Side-chain replacements in a minibinder for a bacterial DUF2023 protein

The target is a bacterial protein containing a DUF2023 domain. Its binding site is largely helical, with neighbouring loops, and mixes histidines, tyrosines and aliphatic side chains with charged ones. The binder has 65 residues and three helices. All structures here are generated by a model, and all binding effects are predicted from those structures, not measured.

Target sequence: MFIPPVLAYKNNTPAAQFQGKTSSITEIADLRVFHHHIYEFKKGIRNLILTTEKSKYKETIASRLQKDNIDFVIHDIDKNKINVYFGAKECIDVIKTFNPKLNELSAEQDFMLGIMLGYDRVKQCARYMRIKNGEIKLGKKPL

Starting binder: MRRRIEDASDEELRELKEFFREYAESEVRRFGGRGPPSRFYRRILAMSDEELLDFVRDYWNEMFQ

Co-folded model of the target and the binder:
Amino acid sequence: MFIPPVLAYKNNTPAAQFQGKTSSITEIADLRVFHHHIYEFKKGIRNLILTTEKSKYKETIASRLQKDNIDFVIHDIDKNKINVYFGAKECIDVIKTFNPKLNELSAEQDFMLGIMLGYDRVKQCARYMRIKNGEIKLGKKPL
Amino acid sequence: MRRRIEDASDEELRELKEFFREYAESEVRRFGGRGPPSRFYRRILAMSDEELLDFVRDYWNEMFQ
Repeated sequence: MFIPPVLAYKNNTPAAQFQGKTSSITEIADLRVFHHHIYEFKKGIRNLILTTEKSKYKETIASRLQKDNIDFVIHDIDKNKINVYFGAKECIDVIKTFNPKLNELSAEQDFMLGIMLGYDRVKQCARYMRIKNGEIKLGKKPL
Repeated sequence: MRRRIEDASDEELRELKEFFREYAESEVRRFGGRGPPSRFYRRILAMSDEELLDFVRDYWNEMFQ
């Protein structure tokens, strides 16, 4: 449950024309998780975000991150979806060394990613051992 | 272009409080109670209603300014 109900209905401007307002409402709803992650980054709650977004918002997402001077990398997953990494420069510098396909990361790279994303370190150690032992497979999208 | 933001209504504040409690429970469960995201969301869960109301009022102003 990543999308708060109040953000889904946040439009205080009366609709002047259906076309413009309909697109704005849909885009606001689709991007509310992305915007909440920017809040989390700016408050120091997360130092690196990885979020899967619709490809049609690629330019909108990049423009917002550039405007806020936030480092980022965007990888295409397929024609409809992208993985967006954004956060501290040091974390993004590491991401730039990784294979863009998450399922092709080494167990070591997957571990580094989980630590940078702020996941529980003990759970990440256990995940690392399961990957090394061949017990689980890496996915193409974030956990 | 941003609109000028008015104060949140009582309904908007109630919905934000509900969101933060639900989101915090999910995040603490997902991250196992350790690390910066879990520490932040555990603080949210420990807030009184009055503290959380103040917090979401600040969140509203920051998000919609």

At the start, binder F19, F20, Y23, Y41 and Y59 gather around target H36, while binder E27 and E62 form salt bridges with target R46 and K43. Each variant is made from the running best and compared with it.

1. G32P with M63V leaves predicted affinity about the same. In the binder's loop, G32 only grazes target D120 and K123, and proline makes no lasting contact. In helix 3, M63 lies against target H35, whereas the shorter valine meets target Y39 in a shifted pose. The starting design remains the running best.

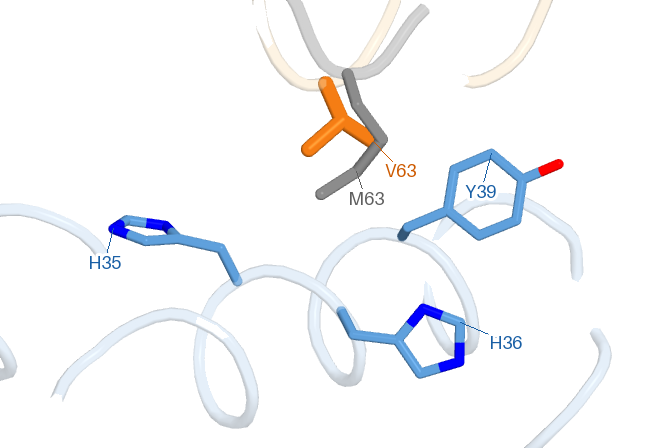
M63V near target H35, H36 and Y39, with the old side chain in gray, the new one in orange and target residues in blue. In every panel, a dashed line is a polar contact in that particular model; only those that persist from model to model count as bonds in the text.

2. With F31P and Y59H, predicted binding is weaker, and neither replacement is kept. Loop residue F31 had rested on target Y119, while Y59 in helix 3 hydrogen-bonded to target H36 and packed against H36 and Y39. Histidine may be too short to do the same, but the variant cannot be placed reliably, so the cause is uncertain.

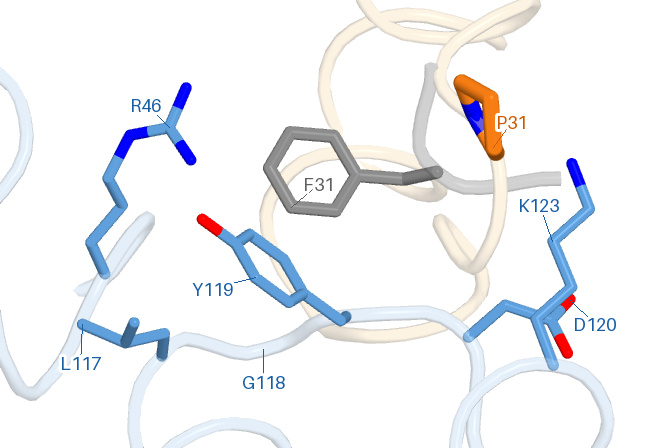
F31P, with the variant laid onto the earlier pose, near target R46, Y119 and D120.

3. G32P with F64Y increases predicted affinity, and both are carried forward. At the end of helix 3, F64 had packed against target L7 and K10. In the new pose, Y64 lies on target H35 and hydrogen-bonds to it, and binder F40 and M63 gain contacts with target Y39 and I38. A ring that can also hydrogen-bond plausibly suits this histidine. P32 again has no steady contact, but neither replacement is tested alone.

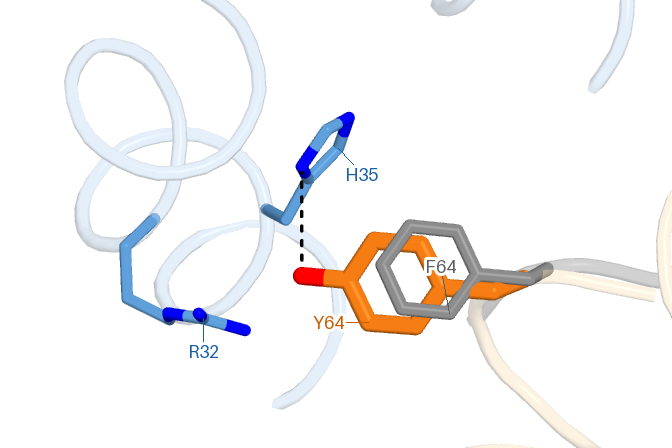
F64Y near target R32 and H35, with the old binder laid onto the new pose.

4. E11Y, in helix 1, makes little difference to predicted affinity and is not kept. The glutamate has no steady partner, and the tyrosine reaches target Q17. This added contact at the edge of the site appears to be worth little.

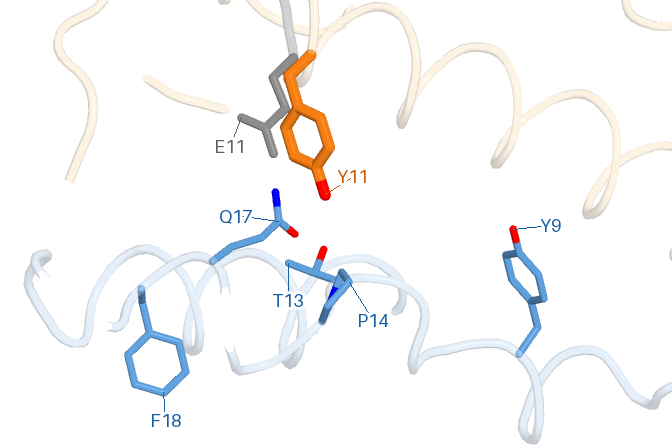
E11Y near target Y9, P14 and Q17.

5. Predicted affinity falls with F19L and F20L, so both are dropped. These helix 1 phenylalanines had packed against target H36, with F19 also touching target R32. The pose shifts, leaving L19 just brushing target V6, A8 and K10, and L20 without a stable contact. Leucine keeps the hydrophobic character but may lack the reach or flat face needed here.

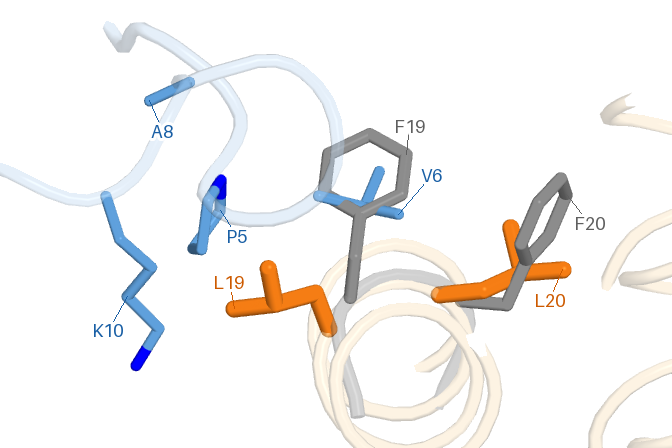
F19L and F20L near target V6, A8 and K10, with the old binder laid onto the new pose.

6. F31E gives stronger predicted binding and joins the running best. By now the loop phenylalanine only skims target R46 and G118, and the glutamate only skims target D120, so direct contacts do not explain the gain. Elsewhere, binder F19 gains target V33, binder Y41 packs on target H36, and an unfavourable approach between binder E27 and target E40 disappears. The benefit may come from these adjustments.

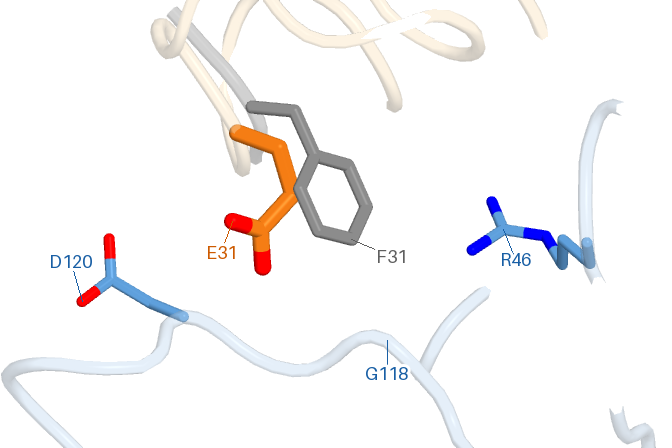
F31E near target R46, G118 and D120.

7. M63V, now on its own, decreases predicted affinity and is discarded. Both residues touch target H35 and Y39 and make a backbone hydrogen bond to target R64, but only methionine reaches target I38. That contact was absent from the starting design, which may explain why valine was tolerated in variant 1.

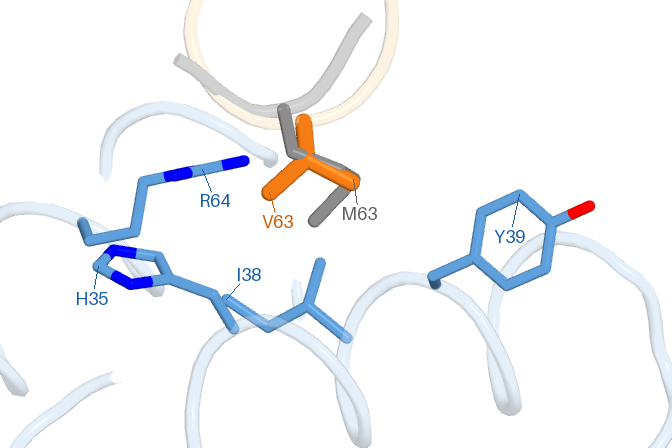
M63V near target H35, I38, Y39 and R64.

8. With K17M and F20M in helix 1, predicted affinity rises, and the pair is kept. Position 17 has no steady target contact before or after, while M20 packs against target H36 as phenylalanine did. Binder Y23 gains a hydrogen bond to target E40, and binder Y59 moves its hydrogen bond from the backbone of target H36 to the side chain. Flexible methionine may let its neighbours settle, though the two replacements cannot be credited separately.

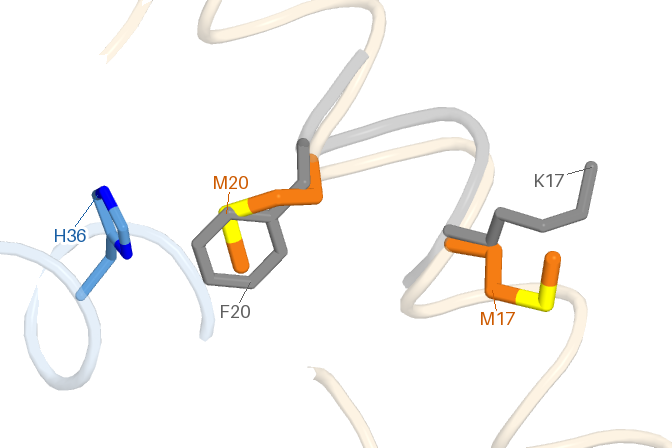
F20M and K17M, with target H36.

9. F19Y with Y64N makes predicted binding much weaker, and neither is kept. F19 had nestled among target Y9, R32, V33 and H36, whereas Y19 meets target P4 in a shifted pose. N64 loses both the packing and the hydrogen bond that tyrosine made with target H35. The salt bridge from binder E15 to target R32 also breaks.

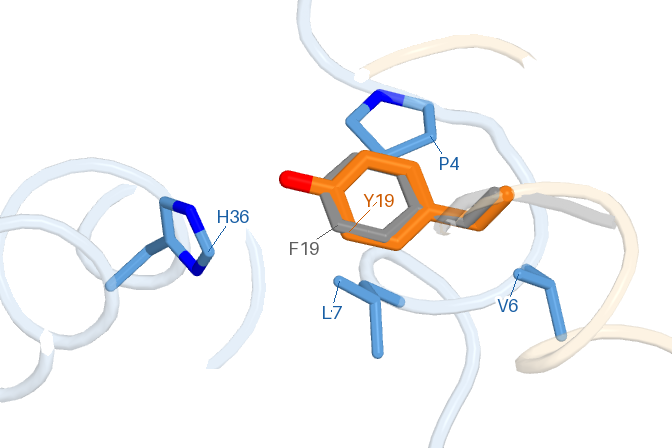
F19Y near target P4, V6, L7 and H36, with the old binder laid onto the new pose.

10. F19Y alone sharply decreases predicted affinity and is set aside. Of the phenylalanine's partners, tyrosine retains only target R32. The pose shifts, breaking the E15 salt bridge and the hydrogen bond from binder Y64 to target H35. The pocket probably cannot accommodate the hydroxyl, and this replacement would be enough to account for a large loss in variant 9.

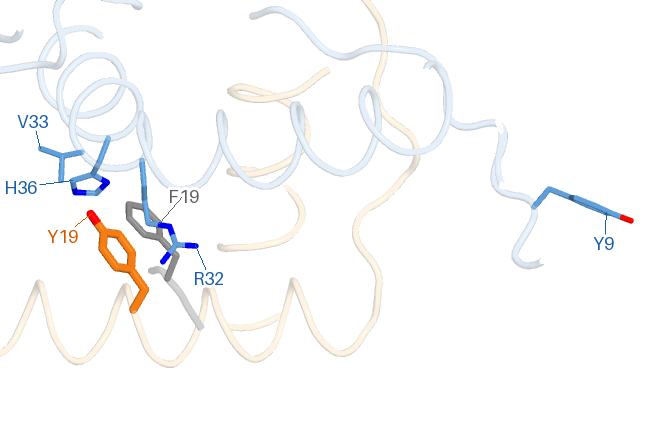
F19Y near target Y9, R32, V33 and H36.

11. Predicted affinity is essentially unchanged by I44V, in helix 2. Neither side chain has a lasting contact with the target, so trimming one carbon seems harmless, although the pose shifts. The running best stays as it is.

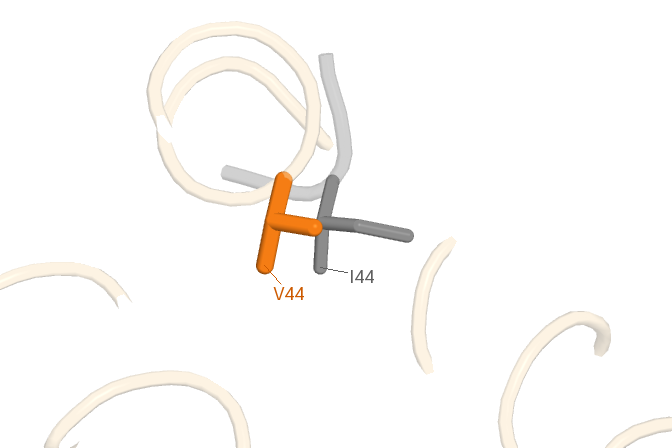
I44V, with no target residue close enough to be drawn.

12. S9T, in a loop, and R14Q, in helix 1, leave predicted binding about as strong as before and are not adopted. Neither position holds a target contact in either form. The pose shifts and binder Y23 loses its hydrogen bond and packing with target E40, suggesting that this interaction is not essential in itself.

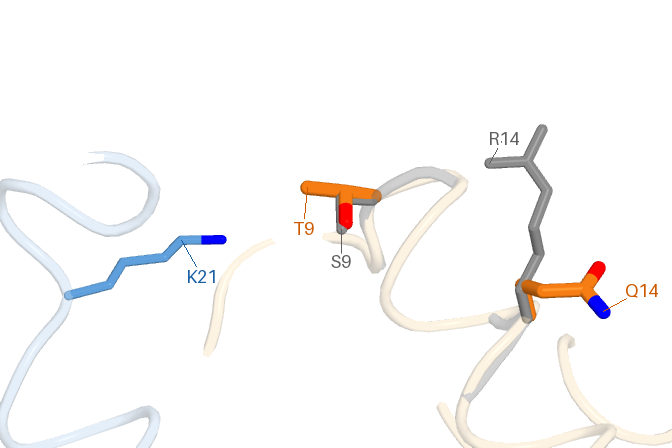
S9T and R14Q near target K21, with the old binder laid onto the new pose.

13. With F55L and E62D, predicted affinity falls steeply, and both are dropped. In helix 3, F55 and E62 had packed on target Y39, and E62 also paired with target K43. L55 hardly reaches Y39, and D62 loses both partners, only grazing target R64 as the pose shifts. Both new side chains are shorter, so reach probably matters even when charge or hydrophobicity is preserved.

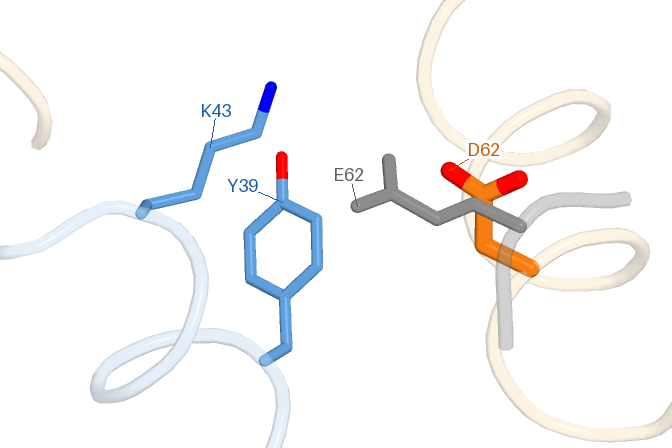
E62D near target Y39 and K43.

14. E22F with Y23D gives far weaker predicted binding and is not kept. Both original helix 1 residues packed on target Y9 and made backbone hydrogen bonds to it, and Y23 also contacted target V6, H36 and E40. Aspartate would remove a broad ring and put negative charge near E40. This is only a possible explanation, since the variant has no dependable pose.

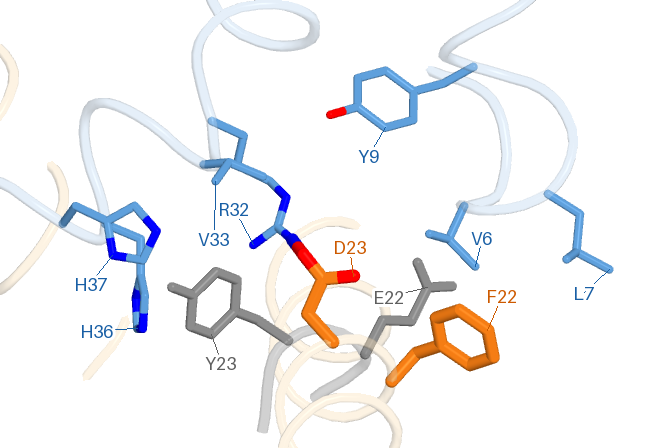
Y23D and E22F near target V6, Y9, R32 and H36.

15. Predicted affinity decreases greatly with F19D and R30D in helix 1, and the pair is discarded. D19 leaves the phenylalanine's pocket for target V6 and L7, and binder M20 loses target H36 in the shifted pose. R30 had sat near the like-charged target R46, while D30 makes a backbone hydrogen bond to target K123. Any relief of repulsion is probably outweighed by losing the ring at position 19.

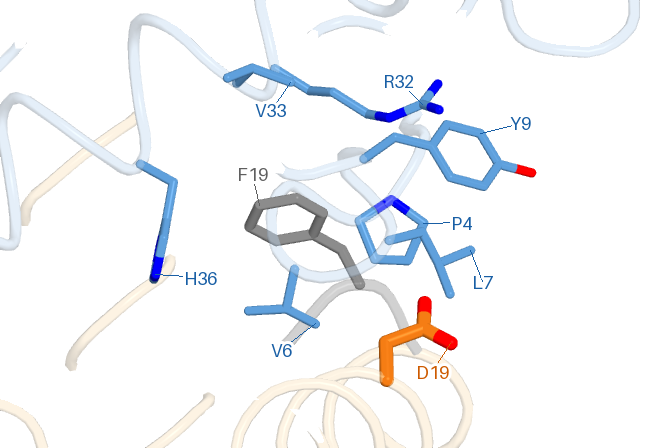
F19D near target V6, L7, Y9, R32, V33 and H36.

16. E15R with F55Y makes predicted binding much weaker, and neither is kept. In helix 1, arginine removes the salt bridge to target R32 and finds no other steady partner, as might be expected of a like charge. Y55 still packs on target Y39 and adds a hydrogen bond, but the pose shifts and binder F40 loses Y39. Either replacement could contribute to the loss.

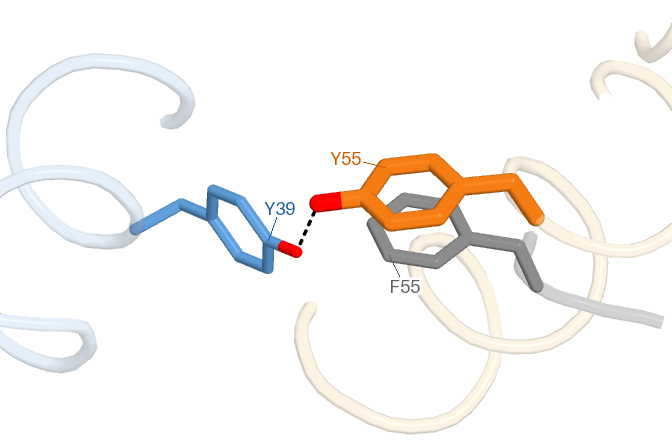
F55Y beside target Y39.

The best design overall is variant 8, which carries K17M, F20M, F31E, G32P and F64Y. Its predicted binding is far stronger than that of the starting design, and its interface is modelled with confidence.

Final binder: MRRRIEDASDEELRELMEFMREYAESEVRREPGRGPPSRFYRRILAMSDEELLDFVRDYWNEMYQ

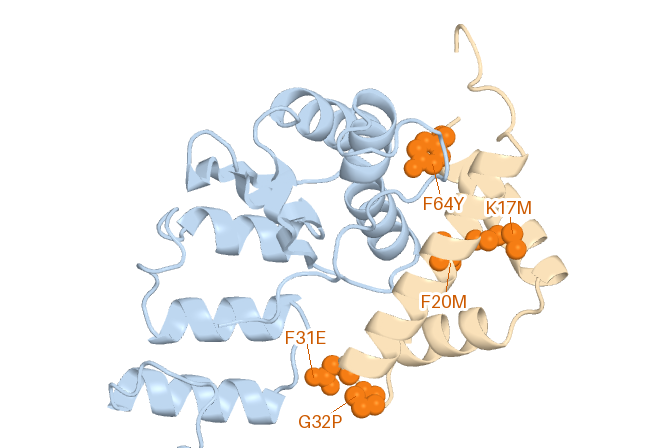
The final complex, with the target in pale blue, the binder in pale orange and side chains that differ from the start as orange spheres.

The predictions favor a binder that surrounds target H35, H36 and Y39 with aromatic and long hydrophobic side chains. The clearest preferences, each tested alone, are phenylalanine over tyrosine at binder position 19, in the pocket by target V33 and H36, and methionine over valine at 63, reaching target I38. The favored design also places binder M20, Y23, Y41 and Y59 at target H36, binder F40 and F55 on target Y39, and binder Y64 at target H35. Around this core, glutamates at binder positions 15, 27 and 62 pair with target R32, R46 and K43, and loop position 31 fares better with glutamate than phenylalanine.

The predictions argue against a polar group at position 19 and, on the evidence of paired replacements, against shortening the side chains that meet target H36, Y39 and K43 or facing target R32 with a positive charge. The replacements tried at binder positions 9, 11, 14 and 44 bring no predicted gain.